An aspartate projects from a helix of the target, a type II toxin-antitoxin system RelE family toxin from Dyadobacter, beside a patch of leucine and isoleucine side chains. The binder is a nanobody, numbered sequentially along its chain.

Target: MYKIIIGRSALKELEEVPKVSRLKIISKIDELAIEPRPSGVKKLQSSSNSYRVRVGNYRVIYQIEDLKLIVNIIKVADRKEVYRKR

Starting binder: QVQLQESGGGLVQAGGSLRLSCTASGRTLSTYTVGWFRQAPGKEREFVATVFWATGYTDYADSVKGRFTISRDNAKNTVYLQMNSLKPEDTAVYYCAAGRSGDGTRVGDYDYWGQGTQVTVSS

This is the structural model for those sequences.
Amino acid sequence: MYKIIIGRSALKELEEVPKVSRLKIISKIDELAIEPRPSGVKKLQSSSNSYRVRVGNYRVIYQIEDLKLIVNIIKVADRKEVYRKR
Amino acid sequence: QVQLQESGGGLVQAGGSLRLSCTASGRTLSTYTVGWFRQAPGKEREFVATVFWATGYTDYADSVKGRFTISRDNAKNTVYLQMNSLKPEDTAVYYCAAGRSGDGTRVGDYDYWGQGTQVTVSS
């Protein structure tokens, strides 16, 4: 089982997400602790061992540290607000 | 199999406080989201609070936000519901539930249920 670490920026982004969507995103993040590379995940070429999953209209970007069994949640973004880094 | 047992219910005056406990046996709660629900006579079970086990994220029904706090103690395999500023409207049977799917706010998100503990708030 992987340990989940939510970055400070990602946590702030989560708090801006409407409640219903926010809880679905949190549930998906919990699942990453058991299976960090779920079906439908996309590996990102821009960063070492970085991945993206979709939850409704939102995307969760995270990094996997397999040797330490850690999943680092880096970003939570609405598809409509992809140009805003906050 | 996970067996859940609630405790801590009782009769309390409005404005008072009560702490409910939910202890699991059979398996650890380490991979389960745990929720509290309540049911008043003639009503459907309604969501009260949840804690996601892997992230530790918590959420509350609007009617209890600011008054109730959910927490967990991994060493005791126990989840608590601290209920402050109790109102007569909080009178219900309170149920603890554990599950691994969904957003944690619906009855159908939970696989295991306790038998419930009665909370009665007198005015």

All structures and binding effects here are computed, and none has been tested by experiment. The aspartate, target D30, initially meets binder F52, A54 and T55 in the CDR2 loop. Each candidate carries replacements in the template, the best binder so far.

## Candidate 1: positions 33, 55 and 59

The T33→H, T55→Y, D59→Q variant is thought to be much less able to bind. It has no reliable modeled pose. In the template, T55 fits against target I4, I6 and I29 and hydrogen-bonds to D30, while D59 forms a salt bridge with target K19. Tyrosine may be too bulky at 55, though no replacement is isolated.

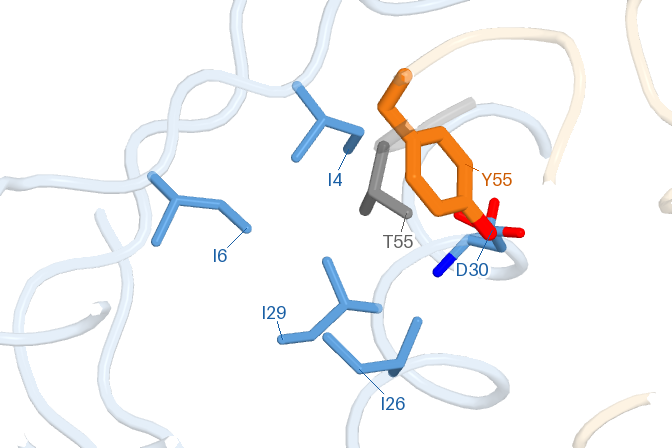
T55→Y overlaid on the template's pose near target I4, I6, I29 and D30, with the old side chain gray, the new orange and target residues blue. These views use one predicted model apiece and draw its polar contacts as dashes; some don't hold up in repeat predictions, and the text doesn't count them.

## Candidate 2: positions 52, 57 and 59

According to the prediction, F52→K, Y57→H and D59→L make the binder far worse at holding the target. Its placement becomes uncertain. F52 ordinarily covers target L23, I26, S27 and D30, and Y57 hydrogen-bonds to target E15 and R22. Lysine and histidine probably suit the nonpolar surface less well, and leucine cannot keep the salt bridge.

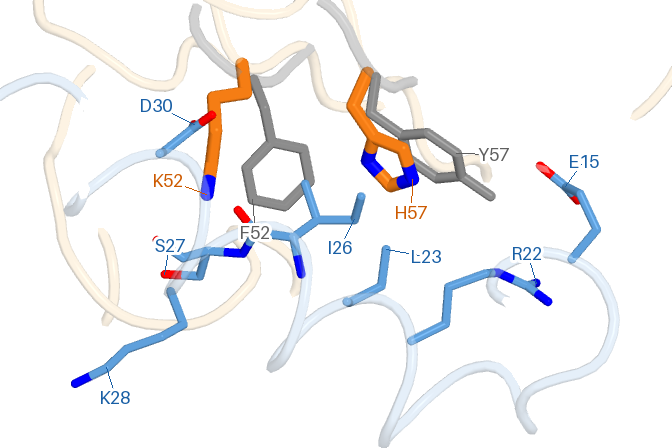
F52→K and Y57→H overlaid on the template's pose near target E15, R22, L23 and I26.

## Candidate 3: positions 53 and 55

Variant W53→I, T55→Y is predicted to be strongly affinity-lowering. Again no dependable pose emerges. W53 only grazes target D30 here, so suspicion falls on losing the compact, hydrogen-bonding T55, although W53→I may contribute.

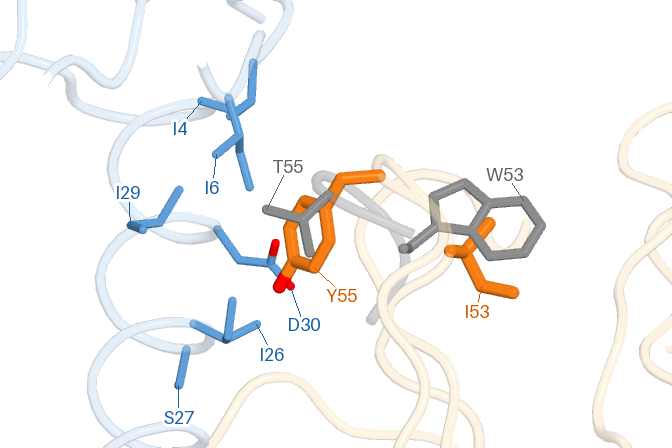
W53→I and T55→Y overlaid on the template's pose near target I4, I6, I29 and D30.

## Candidate 4: positions 54 and 102

A54→V with G102→D is expected to leave the binder much less able to bind. Valine reaches beyond target D30 to I4 and A33, and D102 gains a backbone hydrogen bond with target K24. However, F52 loses target D30, T55 loses I6, and D103 loses L23. The larger side chains may displace neighbors that already fit.

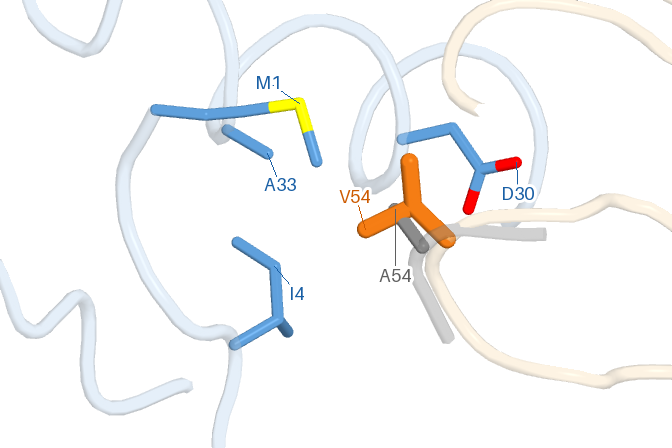
A54→V beside target M1, I4, D30 and A33.

## Candidate 5: positions 57, 59 and 101

In the prediction, Y57→V, D59→G and S101→D make the binder far worse at holding the target. The complex cannot be modeled with confidence. S101 has no steady contact to lose, but valine and glycine remove the groups that reach target E15, R22 and K19, a plausible cause.

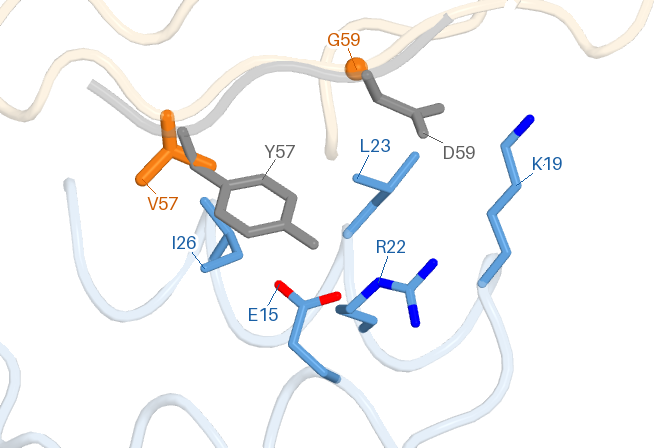
Y57→V and D59→G overlaid on the template's pose near target E15, K19, R22 and L23.

## Candidate 6: positions 59 and 103

Variant D59→Y, D103→N is computed to be strongly affinity-enhancing. Y59 gives up the salt bridge and lies against target K19 and L23, while N103 keeps its predecessor's contact with L23. An aromatic ring can cover both leucine and the hydrocarbon stem of lysine, which may be worth more than an exposed ion pair. Removing charge beside L23 may also help. This candidate becomes the template.

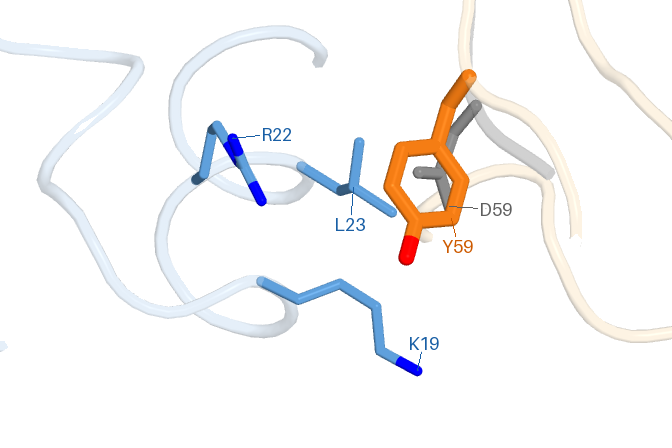
D59→Y beside target K19, R22 and L23.

## Candidate 7: position 57

The Y57→F variant is thought to be much less able to bind. Tyrosine rests on target L23 and I26. Phenylalanine keeps I26 but shifts toward I6, L11 and L14, and binder T55 loses target I4. The hydroxyl may hold the ring in position, although its hydrogen bonds are not evident in this template.

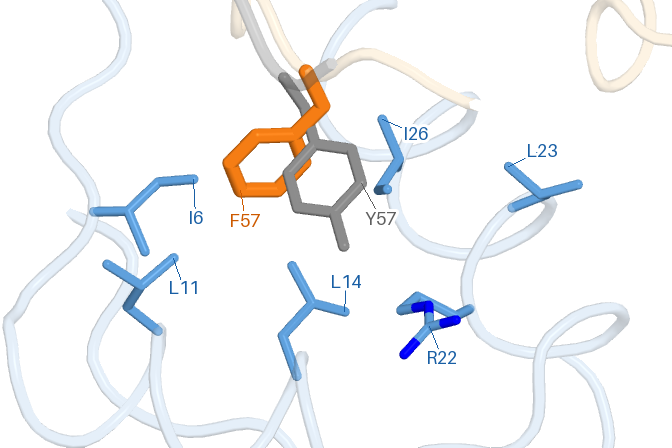
Y57→F among target I6, L11, L14, L23 and I26.

## Candidate 8: positions 53 and 59

According to the prediction, W53→R and Y59→I greatly weaken the binder's hold. In the current template, W53 spreads over target M1, D30, A33 and I34, whereas arginine offers only a salt bridge to D30. I59 keeps target L23 but misses K19, and F52 loses L23 and S27. The new bridge and a hydrogen bond from Y60's backbone to target K19 apparently cannot repay the lost packing.

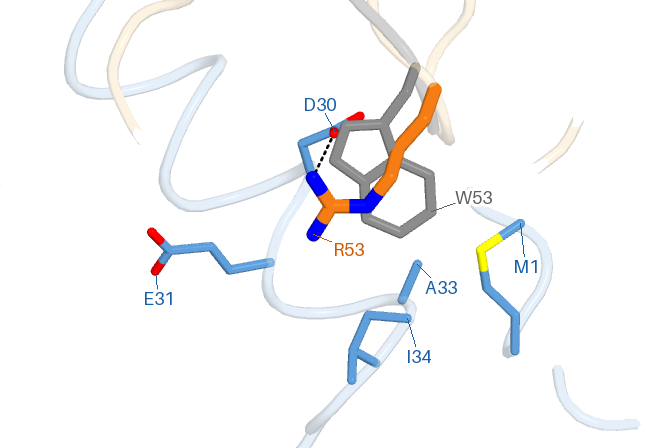
W53→R near target M1, D30, A33 and I34.

## Candidate 9: positions 57, 59 and 103

Variant Y57→F, Y59→D, N103→A is modeled as strongly affinity-lowering. F57 again shifts toward target I6, L11 and L14. D59 restores the bridge to target K19, but neither it nor A103 holds L23. Since Y57→F alone is costly, the share of the other replacements is unclear.

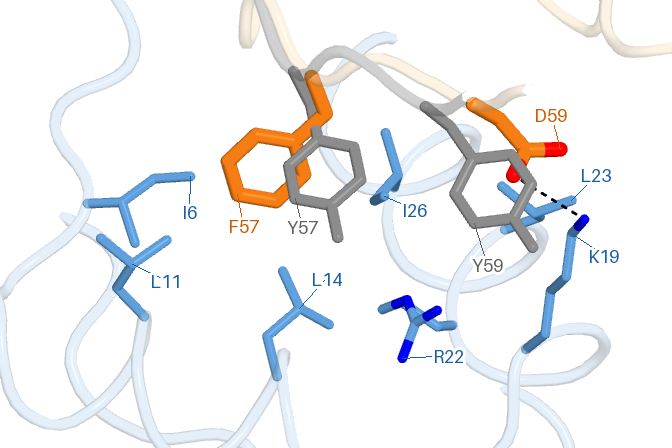
Y57→F and Y59→D near target L11, L14, K19 and L23.

## Candidate 10: position 103

N103→S is expected to leave the binder about as able to bind as before. Serine only brushes target L23, where asparagine rests against it, suggesting that this contact contributes little. The template is unchanged.

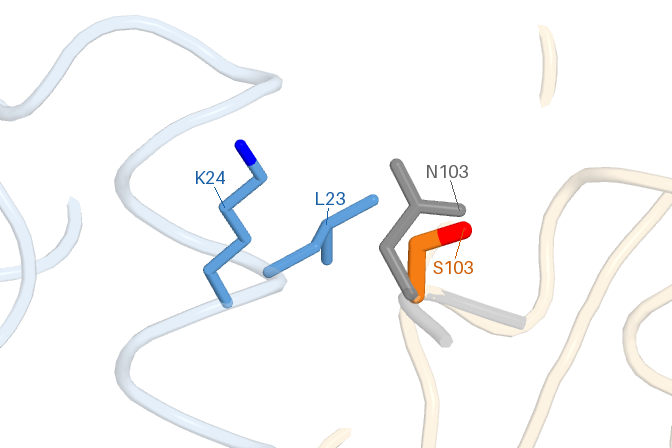
N103→S beside target L23 and K24.

## Candidate 11: positions 52, 59 and 105

The prediction is that F52→L, Y59→W and T105→L make the binder far worse at holding the target. No trustworthy pose results. All three original residues border target L23, T105 only lightly. Because the replacements are hydrophobic, shape may be the difficulty: leucine lacks the flat face of F52, and the other two add bulk.

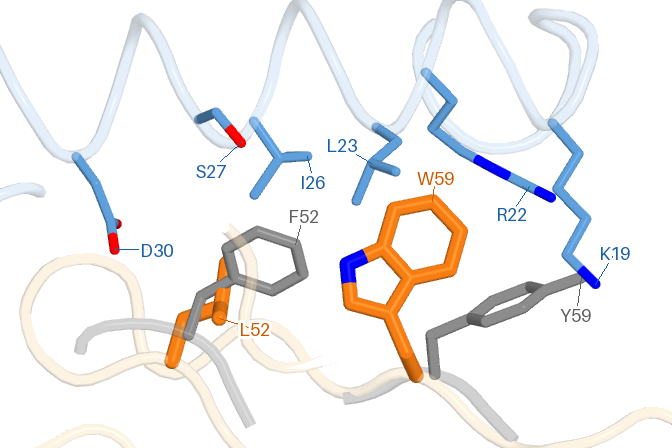
F52→L and Y59→W overlaid on the template's pose near target K19, L23, I26 and D30.

## Candidate 12: position 110

Variant Y110→F is predicted to be roughly affinity-preserving. Neither ring makes steady contact with the target, so the lost hydroxyl has no partner there. The template stays the same.

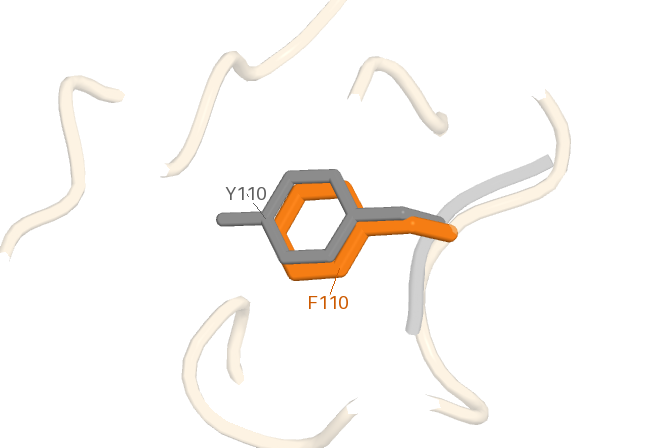
Y110→F, with no target residue close enough to be drawn.

## Candidate 13: positions 56, 99 and 103

The G56→M, G99→R, N103→S variant is thought to be better able to bind. Positions 56 and 99 have no steady target contact before or after, and S103 skims target L23 and S27. W53 trades target M1 and A33 for E31, while Y57 gains packing against E15. As N103→S alone was neutral, replacing the flexible glycines may help indirectly by shaping the loops. All three replacements enter the template.

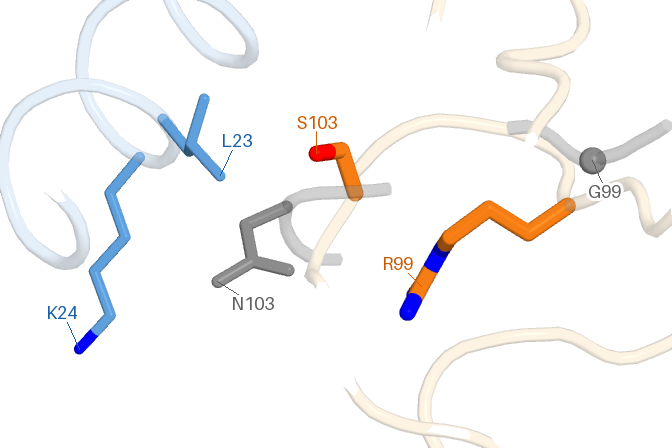
N103→S and G99→R, with target L23 and K24.

## Candidate 14: position 57

According to the prediction, Y57→N makes the binder much worse at holding the target. The model finds no convincing pose. Y57 now hydrogen-bonds to target E15 and R22 and lies against both and I26. Asparagine is polar, but probably too short to span these partners.

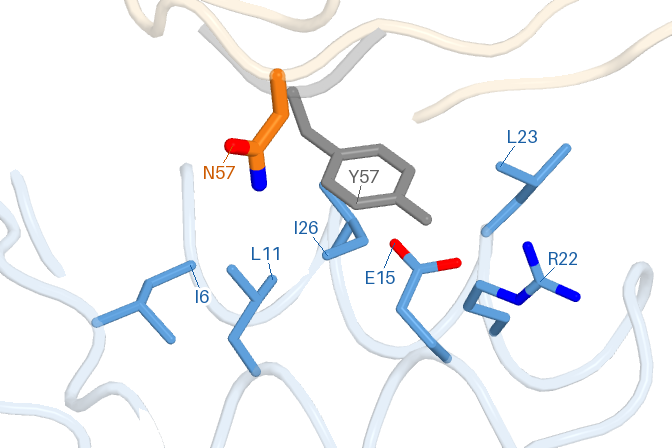
Y57→N overlaid on the template's pose near target E15, R22, L23 and I26.

## Candidate 15: position 110

Variant Y110→F, made in the newer template, is computed to be affinity-enhancing. Position 110 still has no steady target contact. Elsewhere, Y57 gains target L23 but loses its hydrogen bond to R22, S103 meets target K24, and T105 hydrogen-bonds to target K19. The effect seems indirect, and the contacts do not explain why it depends on the template. F110 is carried forward.

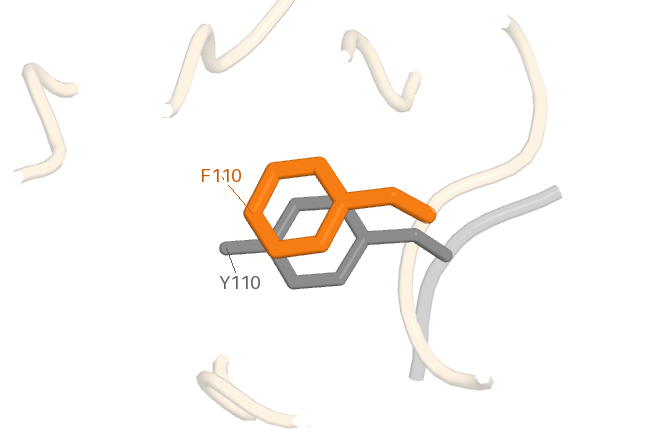
Y110→F, shown without target residues because none is near enough.

## Candidate 16: position 57

The Y57→R variant is expected to be far less able to bind. Its pose is unresolved. Tyrosine lies against target L11, L23 and I26 and hydrogen-bonds to E15. Arginine could in principle pair with E15, but likely fits the nonpolar surface poorly and may be repelled by target R22.

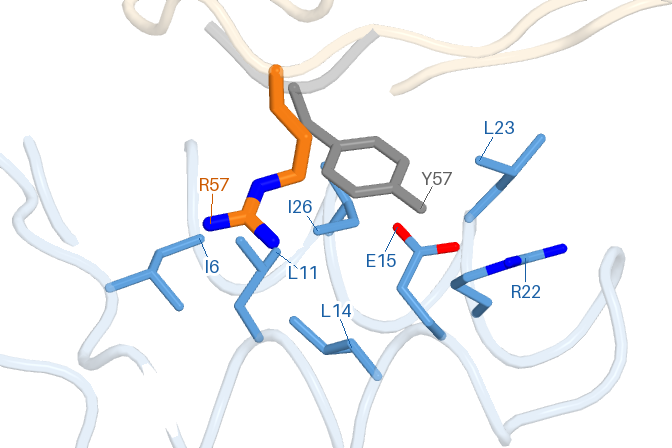
Y57→R overlaid on the template's pose near target L11, E15, R22 and I26.

## What the target favors

The best design is candidate 15, which carries G56→M, D59→Y, G99→R, N103→S and Y110→F. It has a confidently modeled interface and is predicted to bind far better than the starting binder.

Final binder: QVQLQESGGGLVQAGGSLRLSCTASGRTLSTYTVGWFRQAPGKEREFVATVFWATMYTYYADSVKGRFTISRDNAKNTVYLQMNSLKPEDTAVYYCAARRSGSGTRVGDFDYWGQGTQVTVSS

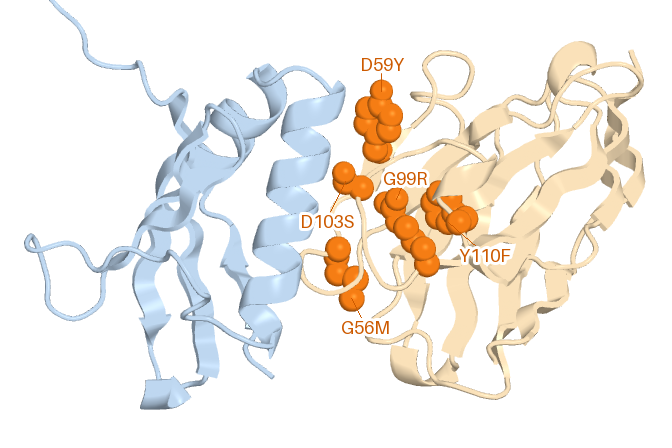
The whole final complex, with the target pale blue, the binder pale orange and side chains that differ from the start as orange spheres.

The predictions favor an interface carried by CDR2. Aromatic F52 covers target L23 and I26, and W53 covers D30, E31 and I34. Small residues at 54 and 55 accompany backbone hydrogen bonds to target D30, with T55 also fitting against I4, I6 and I29. Position 57 favors tyrosine over every alternative tried, probably because it combines a ring for target L11, L23 and I26 with a hydroxyl for E15. Tyrosine at 59 appears to suit target K19 and L23.

CDR3 adds polar contacts, from R100 to target E31, the G102 backbone to S27, and T105 to K19, while position 103 accepts asparagine or serine. The predictions discourage replacing Y57 and, less certainly because those changes came in groups, enlarging 54 or 55 or exchanging aromatic packing for charge.